Q: The target is an NYN domain-containing protein from Gammaproteobacteria.

Target sequence: MKTAILIDGAYFIKRFRTLFPEHAADAKRAADLAFRCALLHLRERNKEKHINALYRIFFYDCPPLEKKMHNPISKKCIDFAKSNEAVFRHALHHELRRKRKMALRLGRIGPDVTWGFKPGITERLLKREITIEQLTEDNLIPNFRQKGVDMRIGLDITSIALKETLNKSYAWDKISAACHFR

Starting minibinder: MKKIKKFFLKALKELENKEITLRQFLFKLKEFSKELEKNGIEPPKRLKVMFGGKDKYEPVEILFGKPKKN

Structure prediction before any mutation:
Amino acid sequence: MKTAILIDGAYFIKRFRTLFPEHAADAKRAADLAFRCALLHLRERNKEKHINALYRIFFYDCPPLEKKMHNPISKKCIDFAKSNEAVFRHALHHELRRKRKMALRLGRIGPDVTWGFKPGITERLLKREITIEQLTEDNLIPNFRQKGVDMRIGLDITSIALKETLNKSYAWDKISAACHFR
Amino acid sequence: MKKIKKFFLKALKELENKEITLRQFLFKLKEFSKELEKNGIEPPKRLKVMFGGKDKYEPVEILFGKPKKN
């Protein structure tokens, strides 16, 4: 019997960076850890056949923001395709594609990209710890939505559970409907 | 078998229509698996799911295994 392991990529990356802040930009280490964590979960369930019990690891994520935008305070043009986050995400996805039995499943960035405050800035303004005149470009961050990830997870779970291809409208391309469990 | 497939397709449609979140979808699967066990139906093979939030990673019980003999 083989197990499929599904990883919420955004949550994994957030937790990785919380636990290892000194390696927050180390895409290879993040990819290696995702793979090893999946194998450890197999060991806890099936100590004797952890690698042979693995069907596939699915890592669900989105491409990074790659838009050119103008900061509303400084008016500077920022090319997010060259940002540290874009470099990290592309490197991470490259490393994940190289892992044995790992499949990368990507959603998309929603079209509505706006500027928002970094965490904590809104509260500080409301508490009058800073004023609007004290805001700088570094207080802002792009705000966008990731789309298609949750539905892809749901489709994959249902397809695996029922051993069927369920929905052609989502461009269900290479996911095998045949899985063994236990 | 037809009831189990109907359950999954209904829950999946609710997720597609954004009537439930992914977390709610997974919770529905977990509760349905408990109902099957309560009625003496062997739980299906497990599927591990890792997802965000404050919860720990939990395996999702897959509602099908091989059919019961007898």

A: None of these binders has been made or tested; all structures and binding outcomes are predictions.

Q: The first trial changes binder Lys66 to Arg. Is the variant predicted to bind more strongly than the starting design?

A: No, about equally. The pose shifts, but neither side chain at this second-strand position holds a steady target contact, so exchanging positive charges probably matters little.

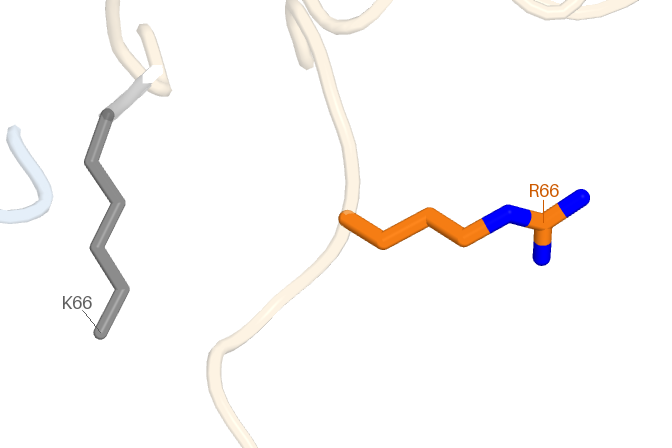
Lys66 to Arg, with the old binder overlaid on the new pose: old side chain gray, new orange, and target residues blue whenever close enough to draw, which none is here. Throughout, dashed lines are the polar contacts of just the one model drawn; the text counts only contacts that most of the models share.

Q: Claim: Phe8 to Trp improves predicted binding. Agree or disagree?

A: Disagree; it is worse. Phe8, in the binder's first helix, rests against the target's helical Thr158, Ala161 and Leu162. The variant has no reliable pose, perhaps because the larger ring does not fit there.

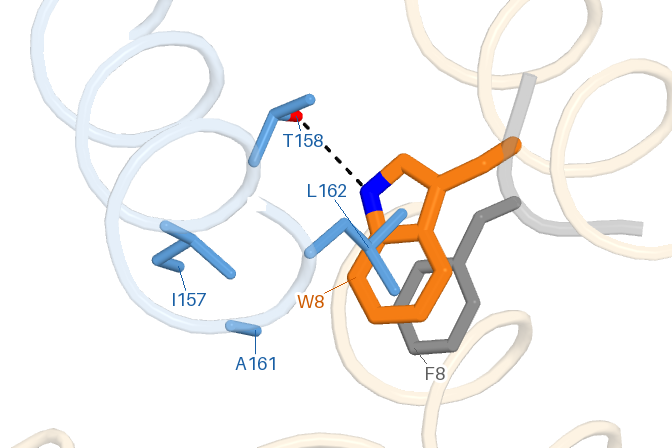
Phe8 to Trp, with target Ile157, Thr158, Ala161 and Leu162.

Q: True or false: with Leu15 to Glu, predicted binding falls.

A: True, sharply. Leu15, in the same helix, lies against target Met151, and with Glu no dependable pose emerges. A charged carboxylate is probably a poor partner for that nonpolar side chain.

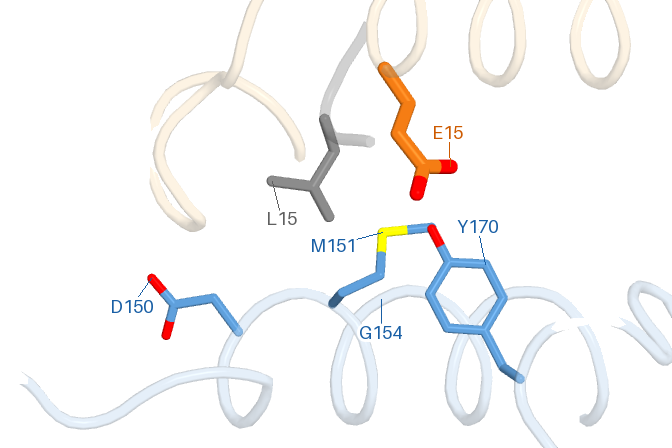
Leu15 to Glu, overlaid on the earlier pose, with target Asp150, Met151, Gly154 and Tyr170.

Q: Would Leu12 to Ile leave predicted binding unaffected?

A: No, it drops steeply. This first-helix leucine nestles among target Met151, Gly154, Leu155 and Thr158, whereas the variant cannot be placed with confidence. Ile is also hydrophobic but branches nearer the backbone, so shape seems to matter.

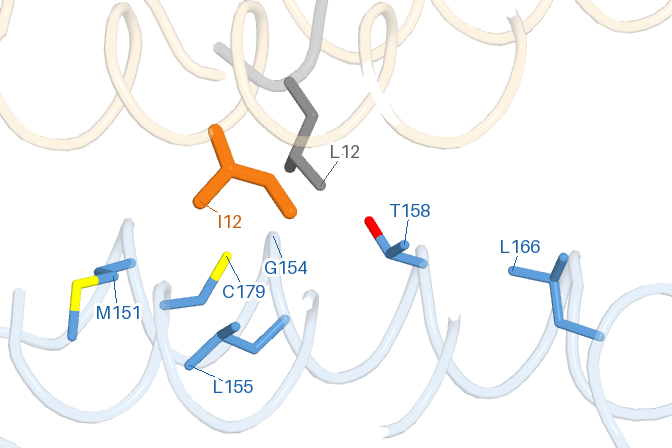
Leu12 to Ile, with target Met151, Gly154, Leu155 and Thr158.

Q: Is binding expected to be better or worse after Leu15 to Gln?

A: Much worse. Again a convincing pose is lacking. Gln is neutral, so charge alone cannot explain the Glu result; target Met151 appears to need a nonpolar neighbor.

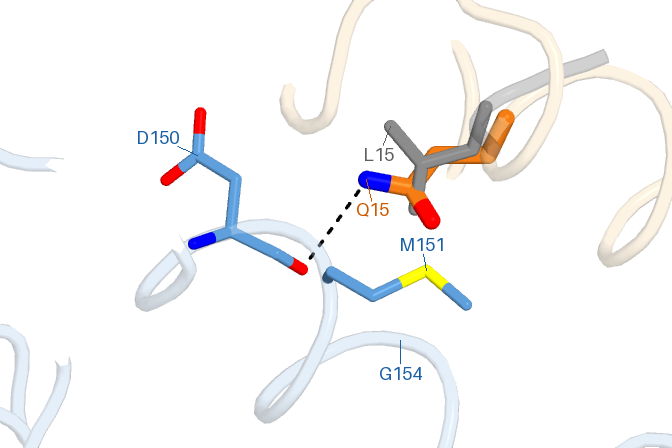
Leu15 to Gln, with target Asp150, Met151 and Gly154.

Q: I'm considering a variant combining Lys45 to Ile, Lys48 to Ile and Phe51 to Gly. Is it predicted to bind better or worse?

A: Better, and it becomes the working design. The pose shifts. In the binder's first strand, Lys45 touched target Met1, while Ile45 meets target Lys2, Tyr55, Ile160 and Glu164. Ile48 retains the backbone hydrogen bonds to target Ala4 and Leu6 and the contact with His41, and adds Thr3. Loop position 51 only grazes target Asp8 and Tyr11, before and after. Isoleucine suits strands and nonpolar packing, which may help, but no single substitution can take the credit.

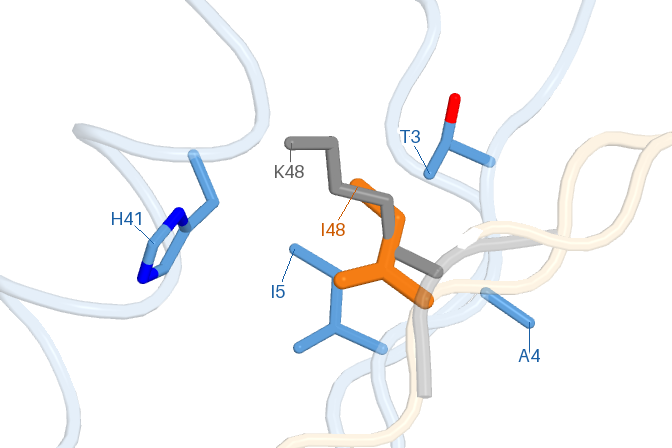
Lys48 to Ile, with target Thr3, Ala4, Ile5 and His41.

Q: Is an Arg46 to Lys variant a stronger predicted binder than the working design?

A: No, weaker. Both first-strand residues touch target Met1 and Thr3 and form backbone hydrogen bonds with Lys2 and Ala4. Lys loses the contact with target Arg45. That removes a close like charge, yet arginine's longer reach and broad tip seem to be worth more.

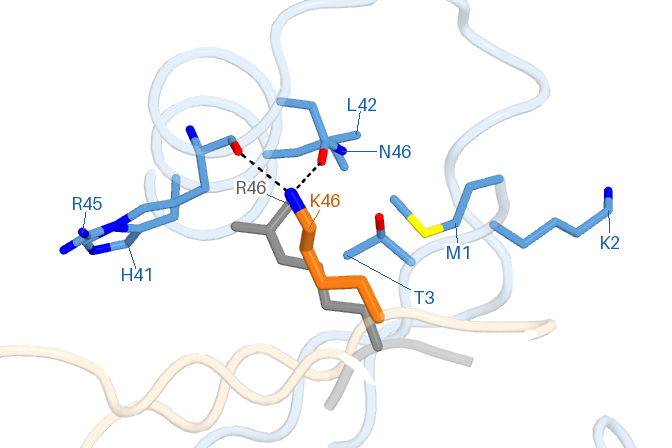
Arg46 to Lys, with target Met1, Lys2, Thr3 and Arg45.

Q: Claim: Ile4 to Tyr makes a better predicted binder. Agree or disagree?

A: Disagree; it is about equal. Ile4, early in the first helix, only brushes target Leu162, and Tyr finds no lasting contact. There was probably little to lose.

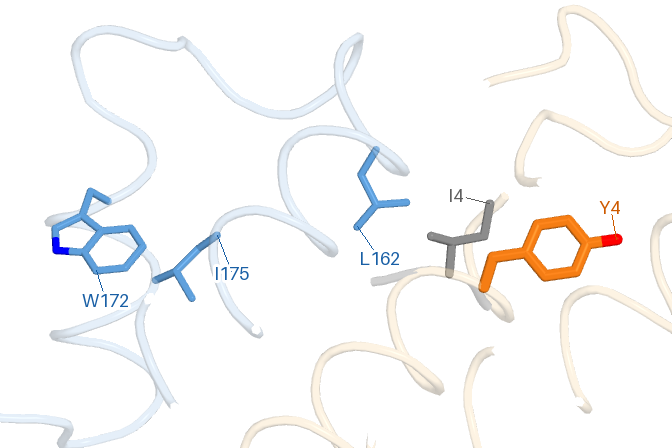
Ile4 to Tyr, with target Leu162, Trp172 and Ile175.

Q: True or false: Leu63 to Arg weakens predicted binding.

A: False; it improves, and this becomes the working design. Both second-strand residues scarcely reach target Met1. Elsewhere, binder Gly52 gains a backbone hydrogen bond to target Asp8, while binder Tyr57 loses one to target Tyr11. These contacts do not clearly explain the gain.

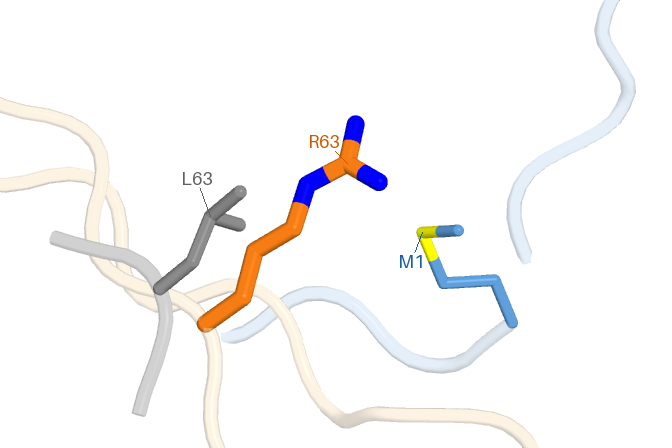
Leu63 to Arg, with target Met1.

Q: Would Ile48 to Leu leave predicted binding unaffected?

A: Yes, essentially, so Ile stays. Leu gives up target Thr3 but keeps His41 and the backbone bonds to Ala4 and Leu6. Strand pairing probably matters more here than side-chain branching.

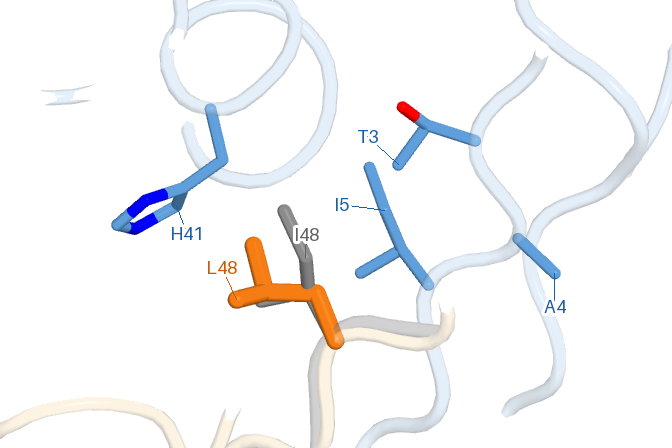
Ile48 to Leu, with target Thr3, Ala4, Ile5 and His41.

Q: Should binding be better or worse after Phe64 to Ser?

A: Far worse, by the prediction. Phe64, in the binder's second strand, covers target Ala161, while Ser makes no stable contact. The pose shifts, and among other changes binder Ile45 loses target Glu164. A small polar side chain likely leaves a gap in the hydrophobic packing.

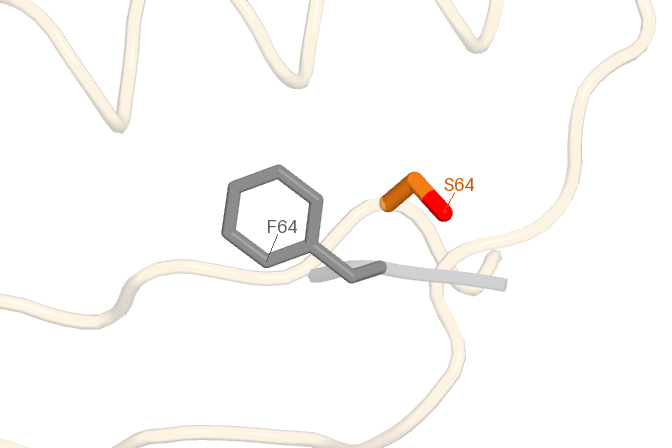
Phe64 to Ser, with the old binder overlaid on the new pose and no target residue near enough to draw.

Q: Before ordering an Asp55 to Tyr variant, should I expect better or worse binding?

A: Predicted binding is worse. Neither residue in this binder loop touches the target consistently. Other contacts rearrange, and binder Gly52 loses its bond to target Asp8. The loop's shape may be affected, but the cause is unclear.

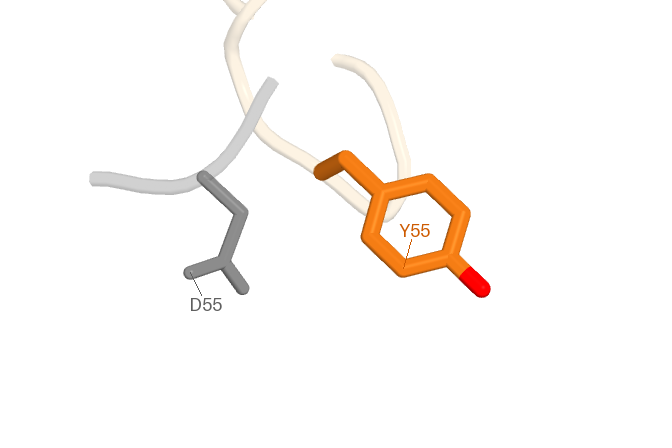
Asp55 to Tyr, with no target residue near enough to draw.

Q: Is a Glu61 to Asn variant predicted to be stronger than the working design?

A: No, weaker. Glu61, in the second strand, sits near the like-charged target Glu44, and Asn has no steady partner. Removing that repulsion might sound helpful, so the local contacts do not explain the drop. The bond from binder Gly52 to target Asp8 also disappears.

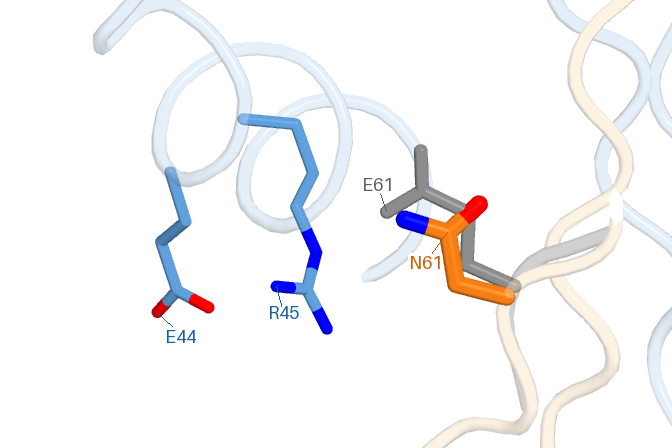
Glu61 to Asn, with target Glu44 and Arg45.

Q: Claim: Arg46 to Phe improves predicted binding. Agree or disagree?

A: Disagree; it is far worse. Phe keeps the backbone pairing and touches target Met1, Thr3 and Arg45, but the pose shifts and the hydrogen bond Arg46 now makes to Thr3 is gone. Since Lys also fell short, neither charge nor bulk alone seems to replace arginine's long, hydrogen-bonding side chain.

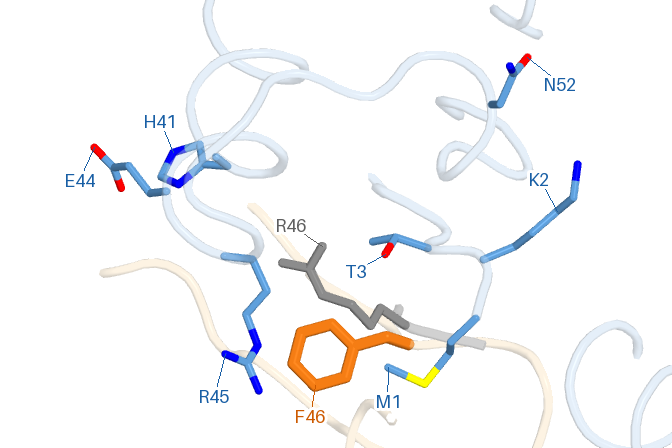
Arg46 to Phe, with target Met1, Lys2, Thr3 and Arg45.

Q: True or false: with Phe64 to Ile, predicted binding declines.

A: False; it is about the same, and Phe stays. Ile still covers target Ala161, while binder Phe8 trades target Thr158 for Thr165. Together with the Ser result, this suggests that position 64 needs hydrophobic bulk, though not necessarily a ring.

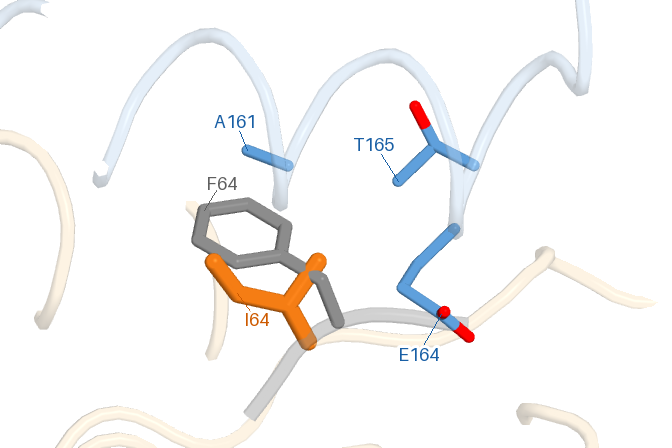
Phe64 to Ile, with target Ala161, Glu164 and Thr165.

Q: Would Pro44 to Thr leave predicted binding unaffected?

A: No, it rises, and the substitution is kept. Pro44, in the first strand, leaned on target Met1. Thr44 forms a backbone hydrogen bond with target Lys2 and another hydrogen bond with Glu164, while binder Pro43 takes over the Met1 contact. Unlike proline, threonine offers a backbone NH and a hydroxyl, which plausibly extends the strand pairing and outweighs the loss of binder Lys66's backbone bond to Glu164.

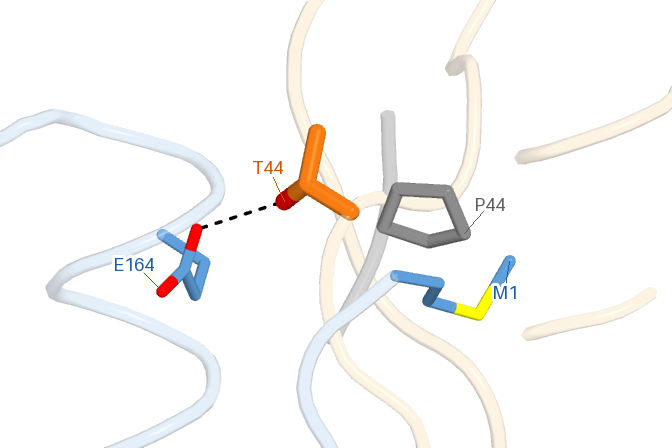
Pro44 to Thr, with target Met1 and Glu164.

Q: Which design is best overall?

A: The one carrying Pro44 to Thr, Lys45 to Ile, Lys48 to Ile, Phe51 to Gly and Leu63 to Arg. It is predicted to bind far better than the starting design, with a confidently modelled interface.

Final sequence: MKKIKKFFLKALKELENKEITLRQFLFKLKEFSKELEKNGIEPTIRLIVMGGGKDKYEPVEIRFGKPKKN

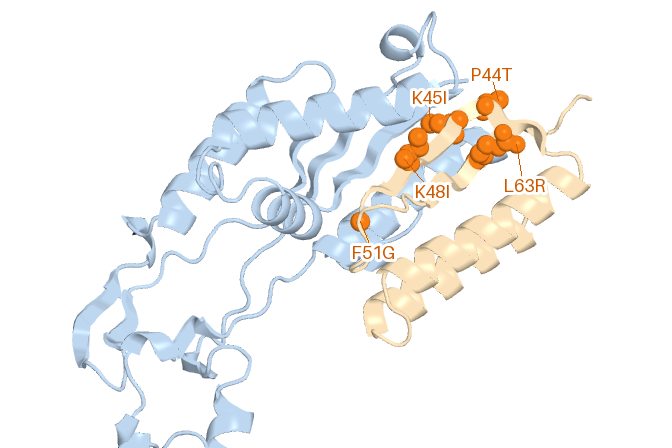
The final complex, with the target pale blue, the binder pale orange and side chains that differ from the start as orange spheres.

Q: What does this target want from a binder?

A: The predictions favor two features. One is close hydrophobic packing on the target helix running through Met151 to Leu162: Phe at binder position 8, Leu at 12 and 15, and Phe or Ile at 64.

The other is a binder strand, through positions 44 to 50, whose backbone pairs with target Lys2, Ala4, Leu6 and Asp8. It does best with hydrogen-bonding Thr at 44, Arg at 46, and Ile or Leu at 48. Ile45 and Gly51 belong to the favored design but were never assessed alone. Arg63, Asp55 and Glu61 are also preferred, for unclear reasons.

The predictions argue against a larger ring at 8, branching near the backbone at 12, polar residues at 15, a small polar residue at 64, proline at 44, and Lys or Phe at 46.